# Editing a nanobody against a DUF2190 domain

A histidine on a strand, next to a loop bearing two consecutive aspartates, marks the site studied here on a DUF2190 domain-containing protein from Pseudomonadota. The binder is a 116-residue nanobody. All structures and binding effects are computed, not measured, and may be mistaken.

Target: MAGTAGFAGALANGVIHVYSGPQPVNADAAPTGTLLGIITKDAGAFTPGSATNGLTFAAAANGGVTKSADVWKFVGLAAGTAGWFRHVGNAVDDGSVSATLPRLDGAIAAGAGDLRMSSVAITVGVPVTVDVYSFAIPAQ

Starting nanobody: QVQLVESGGGLVQPRGSLRLSCAASGFTFRIKFMSWYRQAPGKEREMVSTIDYDNGRGNYSDSVKGRFTISRDNAKNTVYLHMNSLKPEDTAVYYCNAVYFNINPWGQGTQVTVSS

In silico complex, binder last:
């Protein structure tokens, strides 16, 4: 298990996928539900291998990692209620079953959880911003 | 490498029609969505339409509902935006975007100008 900087580094300059429905059994599994959007910096274009518009963190503190001051944003691809998210790193991740790709899954609920957005009711073409994102590094 | 190439833009009169094309190549994954966005001078880029590859269903922003139709040709890996009843407000650079998991490529855009 890498320390705070190591795990945050594995996800650095990545993106977050937002899905409807229940979260899969673990992050190694393929996604469930409908893809509602992909969070990038300013809802900008993203290509694996490039840091451009990838999501960055504030400096790690108190055993936790939080979003940077950048605007984290997506535009709704499909209508639905956001149920869970998958944070992936900067490398290609096609969503297939993988025990080795860095991934962090979490539940989404209105006003609760590690990822808090301006809305959990997603409408096609409507922008959604991230208000809060944080996660704890496992104790070690 | 994945590429998206838009075409079909041009100058058109109000109430006219255009068909934009977005040809996709270099995919090794199944696309989840193809979308059209537009950006007018001095404005933020906004989504116009998206097509869900799982069910083929098109979705539209309110500003274009009833006037624009998105469709696809899977044999050609091409998505179309059929634009009818065009207005001066539709003048913008139109961009194609594809989504498959953490790969989110964009085209270079095609200019649509609606003028009297």

Residues are numbered sequentially along each chain, not by an antibody scheme. Each design makes one edit to the current lead, initially the starting nanobody, and is compared with it.

## Asn102→Thr

Asn102→Thr is predicted to be an affinity-reducing change. In CDR3, Asn102 packs against the target's Val88, Val92 and Asp93. It hydrogen-bonds to the backbone of Gly89, Ala91 and Asp93, and through its own backbone to His17. The variant has no reliable pose, perhaps because threonine is too short to replace the amide in this network.

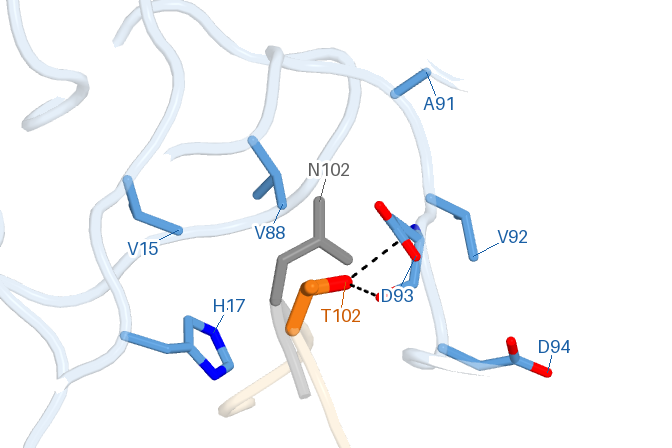
Asn102→Thr near target His17, Val88 and Asp93, with the old side chain gray, the new one orange and target residues blue. Throughout, dashed lines are the polar contacts of just the one model drawn; the text follows the consensus of the predictions, so the two can differ.

## Phe33→Glu

With Phe33→Glu, the target is expected to find the nanobody a looser partner. This CDR1 ring rests on the target's Leu35 and Leu77. The variant cannot be placed with confidence, plausibly because a carboxylate is costly to bury against leucines.

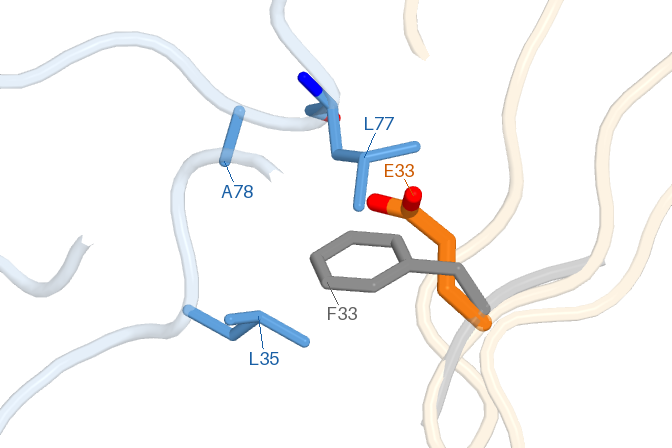
Phe33→Glu, laid onto the lead's pose, near target Leu35, Leu77 and Ala78.

## Asn102→Lys

The predicted outcome of Asn102→Lys is a loss of binding, with no dependable pose. A positive charge might seem suited to the target's Asp93, but asparagine hydrogen-bonds to that residue's backbone. Lysine probably cannot reproduce this close-range geometry.

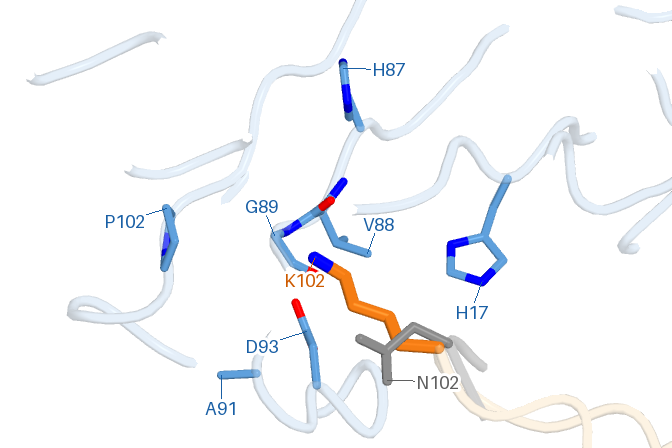
Asn102→Lys, laid onto the lead's pose, near target Val88, Gly89, Ala91 and Asp93.

## Asn102→Val

According to the model, Asn102→Val likely diminishes binding, and the pose is again uncertain. Valine could in principle pack against the target's Val88 and Val92, but its side chain offers the loop backbone no hydrogen bonds.

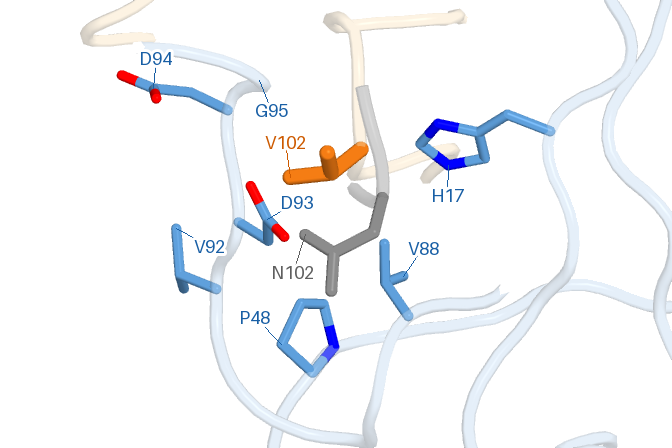
Asn102→Val near target Val88, Val92 and Asp93.

## Pro105→Val

In the modelled complex, Pro105→Val lowers affinity. This CDR3 proline only grazes the target's Phe46, so its contacts do not explain why the variant lacks a trustworthy pose. Its ring may help hold CDR3 in shape.

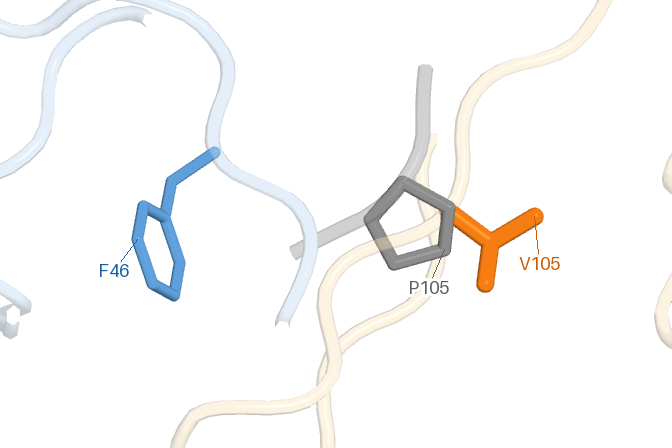
Pro105→Val beside target Phe46.

## Asn104→His

Introducing Asn104→His is predicted to loosen the partnership. Asn104, in CDR3, forms a backbone-to-backbone hydrogen bond with the target's Phe46. Histidine could in principle keep that bond, yet no convincing pose emerges. Its rigid ring may fit the surrounding space poorly.

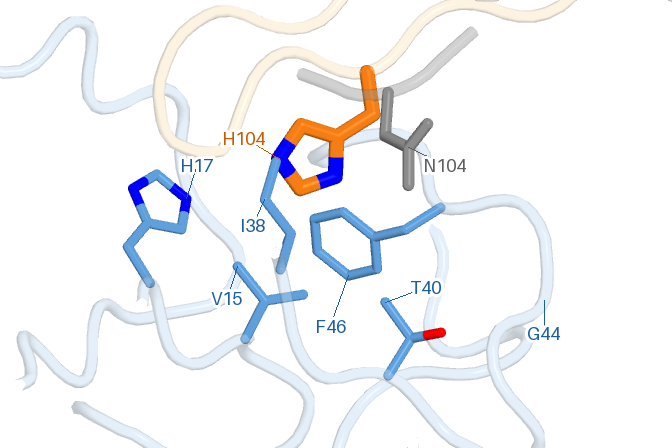
Asn104→His near target Ile38, Thr40, Gly44 and Phe46.

## Ser35→Asp

The computed result of Ser35→Asp is weaker binding. Ser35, in CDR1, lies just within reach of the target's Leu77. The variant's placement is unresolved, but a charge beside this nonpolar residue is a plausible liability.

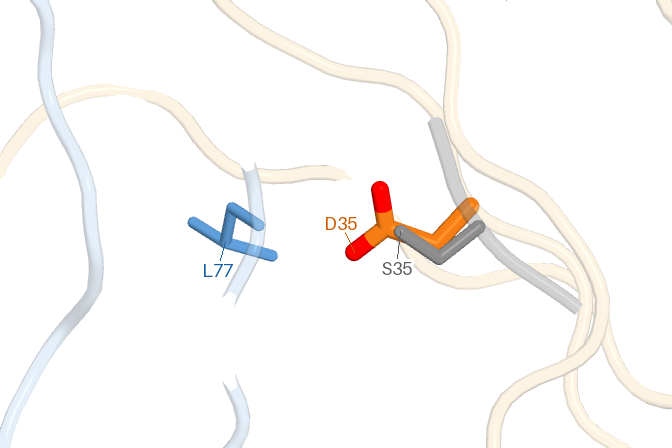
Ser35→Asp beside target Leu77.

## Phe101→Leu

The model suggests that Phe101→Leu diminishes binding. This CDR3 residue packs against the target's His17, Pro31, Asp94 and Gly95, and its backbone hydrogen-bonds to His17. Leucine yields no reliable pose, suggesting that the broad, flat ring supplies something hydrophobicity alone does not.

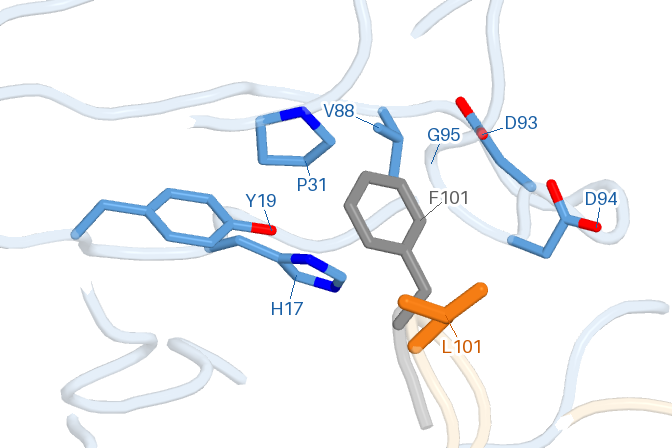
Phe101→Leu near target His17, Pro31, Asp94 and Gly95.

## Ile103→Trp

Ile103→Trp is predicted to be an affinity-enhancing change. At this CDR3 position, isoleucine touches only the target's Pro48, whereas tryptophan also reaches Thr47 and Val92. The indole thus spans two target loops, which probably accounts for the gain.

Elsewhere, the binder's Asn104 gains a hydrogen bond to the backbone of target Gly44. The binder's Met47 loses contact with Leu77, and its Phe101 stops packing on His17 and Pro31. This design becomes the current lead.

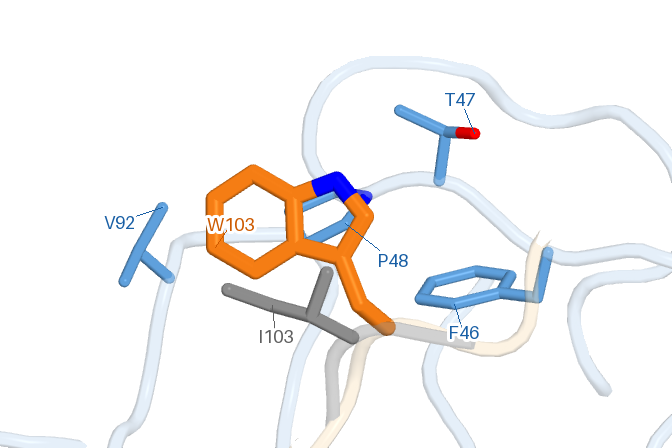
Ile103→Trp near target Thr47, Pro48 and Val92.

## Phe33→Val

With Phe33→Val, the target is expected to hold the nanobody less tightly. In the current lead the ring packs on target Leu77, while valine, hydrophobic but apparently too short, makes no lasting contact.

The wider interface also shifts. The binder's Thr50 gains a hydrogen bond to the Leu77 backbone, and its Asn104 trades a bond to Gly44 for one to Phe46 while packing on Ala45. Binder Tyr37 and Asn102 lose their packing on Val75 and Asp93, respectively.

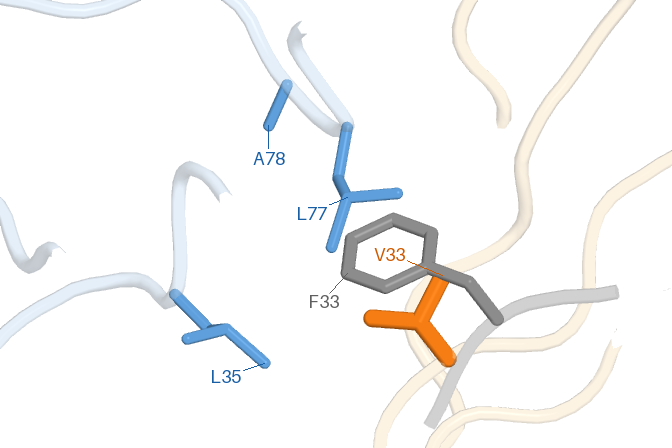
Phe33→Val near target Leu35, Leu77 and Ala78.

## Phe29→Asp

The predicted outcome of Phe29→Asp is a gain in binding. In CDR1, Phe29 packs against the target's Asp94, whereas aspartate has no persistent target contact. The contacts do not explain the gain, although an aromatic ring may be a poor neighbour for that acidic residue. The edit joins Trp103 in the current lead.

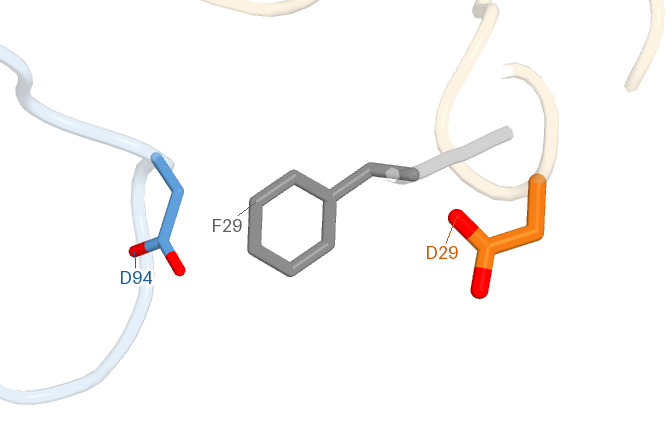
Phe29→Asp near target Asp94.

## Asn59→Val

According to the model, Asn59→Val likely has no real effect on binding. Both side chains at this CDR2 position pack against the target's Val124, and making the contact nonpolar brings no evident benefit. The current lead keeps Asn59.

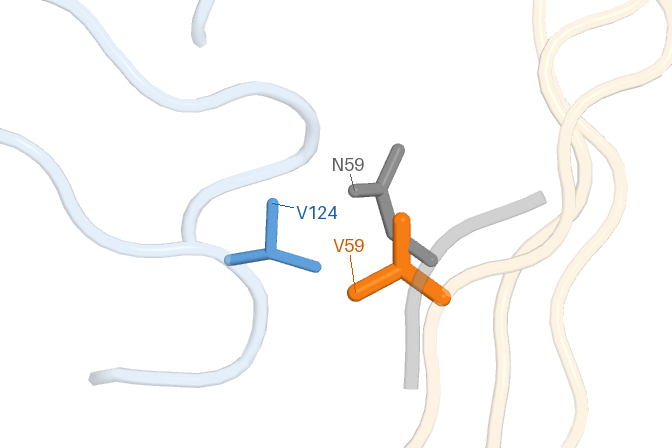
Asn59→Val beside target Val124.

## Asn104→Trp

In the modelled complex, Asn104→Trp reduces affinity sharply. In the current lead, Asn104 hydrogen-bonds to the backbone of target Gly44 and both packs on Phe46 and pairs with its backbone. Tryptophan keeps only the backbone pairing and packs instead on Ile38 and Thr40.

The binder's Tyr37 also loses Val75, and its Trp103 loses Val92. As with histidine, a ring may be hard to accommodate here.

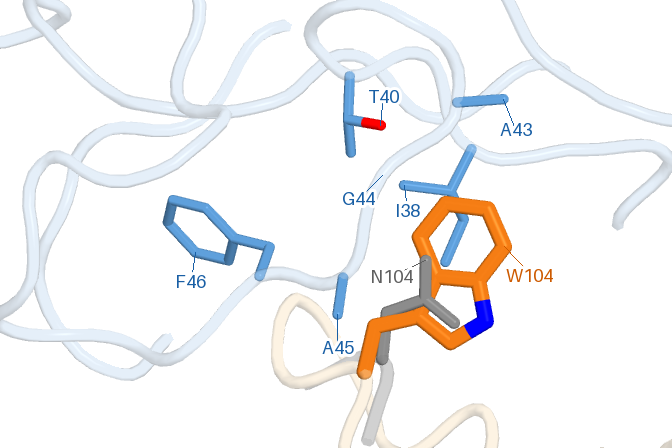
Asn104→Trp near target Ile38, Thr40, Gly44 and Phe46.

## Asn102→Arg

Introducing Asn102→Arg is predicted to make the nanobody a much looser partner. In the current lead, Asn102 packs on the target's Val88 and Asp93 and hydrogen-bonds to the backbone of Ala91 and Asp93. Arginine leaves no credible pose. It has hydrogen-bond donors to spare, so the site appears to need asparagine's compact shape as well as its polarity.

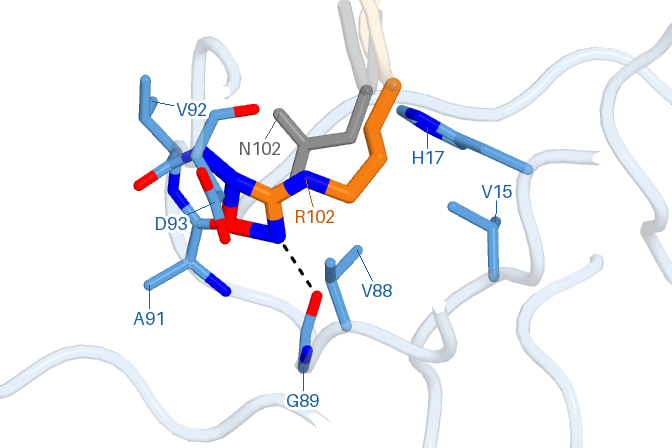
Asn102→Arg near target Val88, Ala91 and Asp93.

## Asn104→Ile

The computed result of Asn104→Ile is a large gain in binding. Isoleucine retains both the packing and the backbone bond with the target's Phe46, and adds packing on Ile38. The Gly44 hydrogen bond is lost, as is the contact between binder Trp103 and target Val92.

Tryptophan at 104 incurs those losses too, so they are unlikely to explain its poor showing alone. A branched aliphatic side chain seems to fit between Ile38 and Phe46 better than an amide or either ring. This design becomes the current lead.

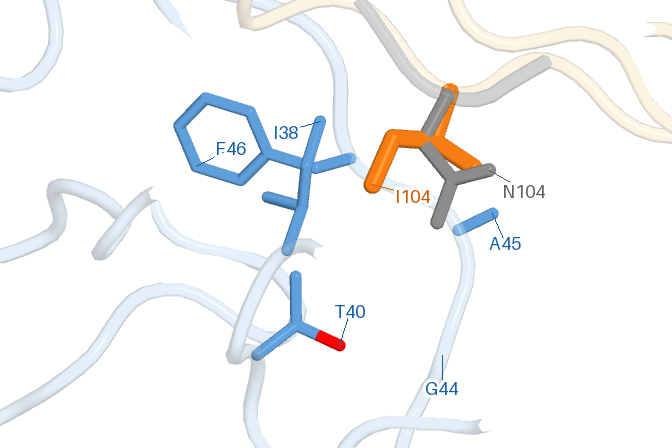
Asn104→Ile near target Ile38, Gly44 and Phe46.

## Phe33→Lys

The model suggests that Phe33→Lys greatly diminishes binding. The ring covers the target's Leu35 and Leu77 in the current lead, and the lysine variant has no dependable pose. Together with glutamate and valine, this points to a need for a large nonpolar side chain.

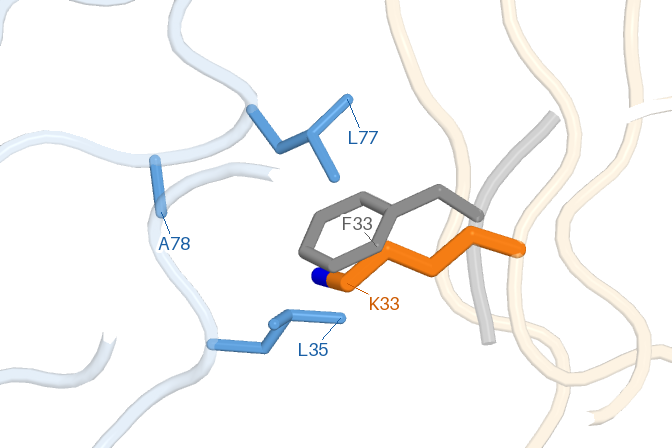
Phe33→Lys near target Leu35, Leu77 and Ala78.

## The resulting design

The best design overall carries Phe29→Asp, Ile103→Trp and Asn104→Ile. It is predicted to bind far better than the starting nanobody, and its interface is modelled with confidence.

Final nanobody: QVQLVESGGGLVQPRGSLRLSCAASGFTDRIKFMSWYRQAPGKEREMVSTIDYDNGRGNYSDSVKGRFTISRDNAKNTVYLHMNSLKPEDTAVYYCNAVYFNWIPWGQGTQVTVSS

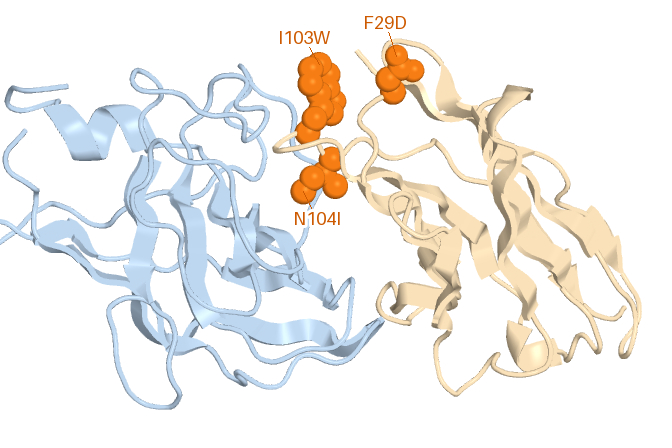
The final complex, with the target pale blue, the binder pale orange and the side chains that differ from the start as orange spheres.

## What the target wants from a binder

The predictions favor an interface centred on CDR3. They prefer phenylalanine at binder position 101, beside the target's His17 and Asp94, and asparagine at 102, hydrogen-bonded to the backbone of Gly89, Ala91 and Asp93. Position 103 does better with a broad aromatic side chain over Thr47 and Pro48, and 104 with a branched aliphatic one against Ile38 and Phe46. Proline is preferred to valine at 105.

In CDR1, the predictions favor Phe33 over the target's Leu35 and Leu77, and aspartate rather than phenylalanine at 29. Position 59 accepts asparagine or valine. The binder's Tyr37, Met47, Val99 and Trp106 add packing on Val75, Gly125, Ile38, Leu77 and Ala45, but their preferences are untested.

The predictions disfavor charge at binder positions 33 and 35, smaller hydrophobic side chains at 33 and 101, rings at 104, and every tested replacement of Asn102.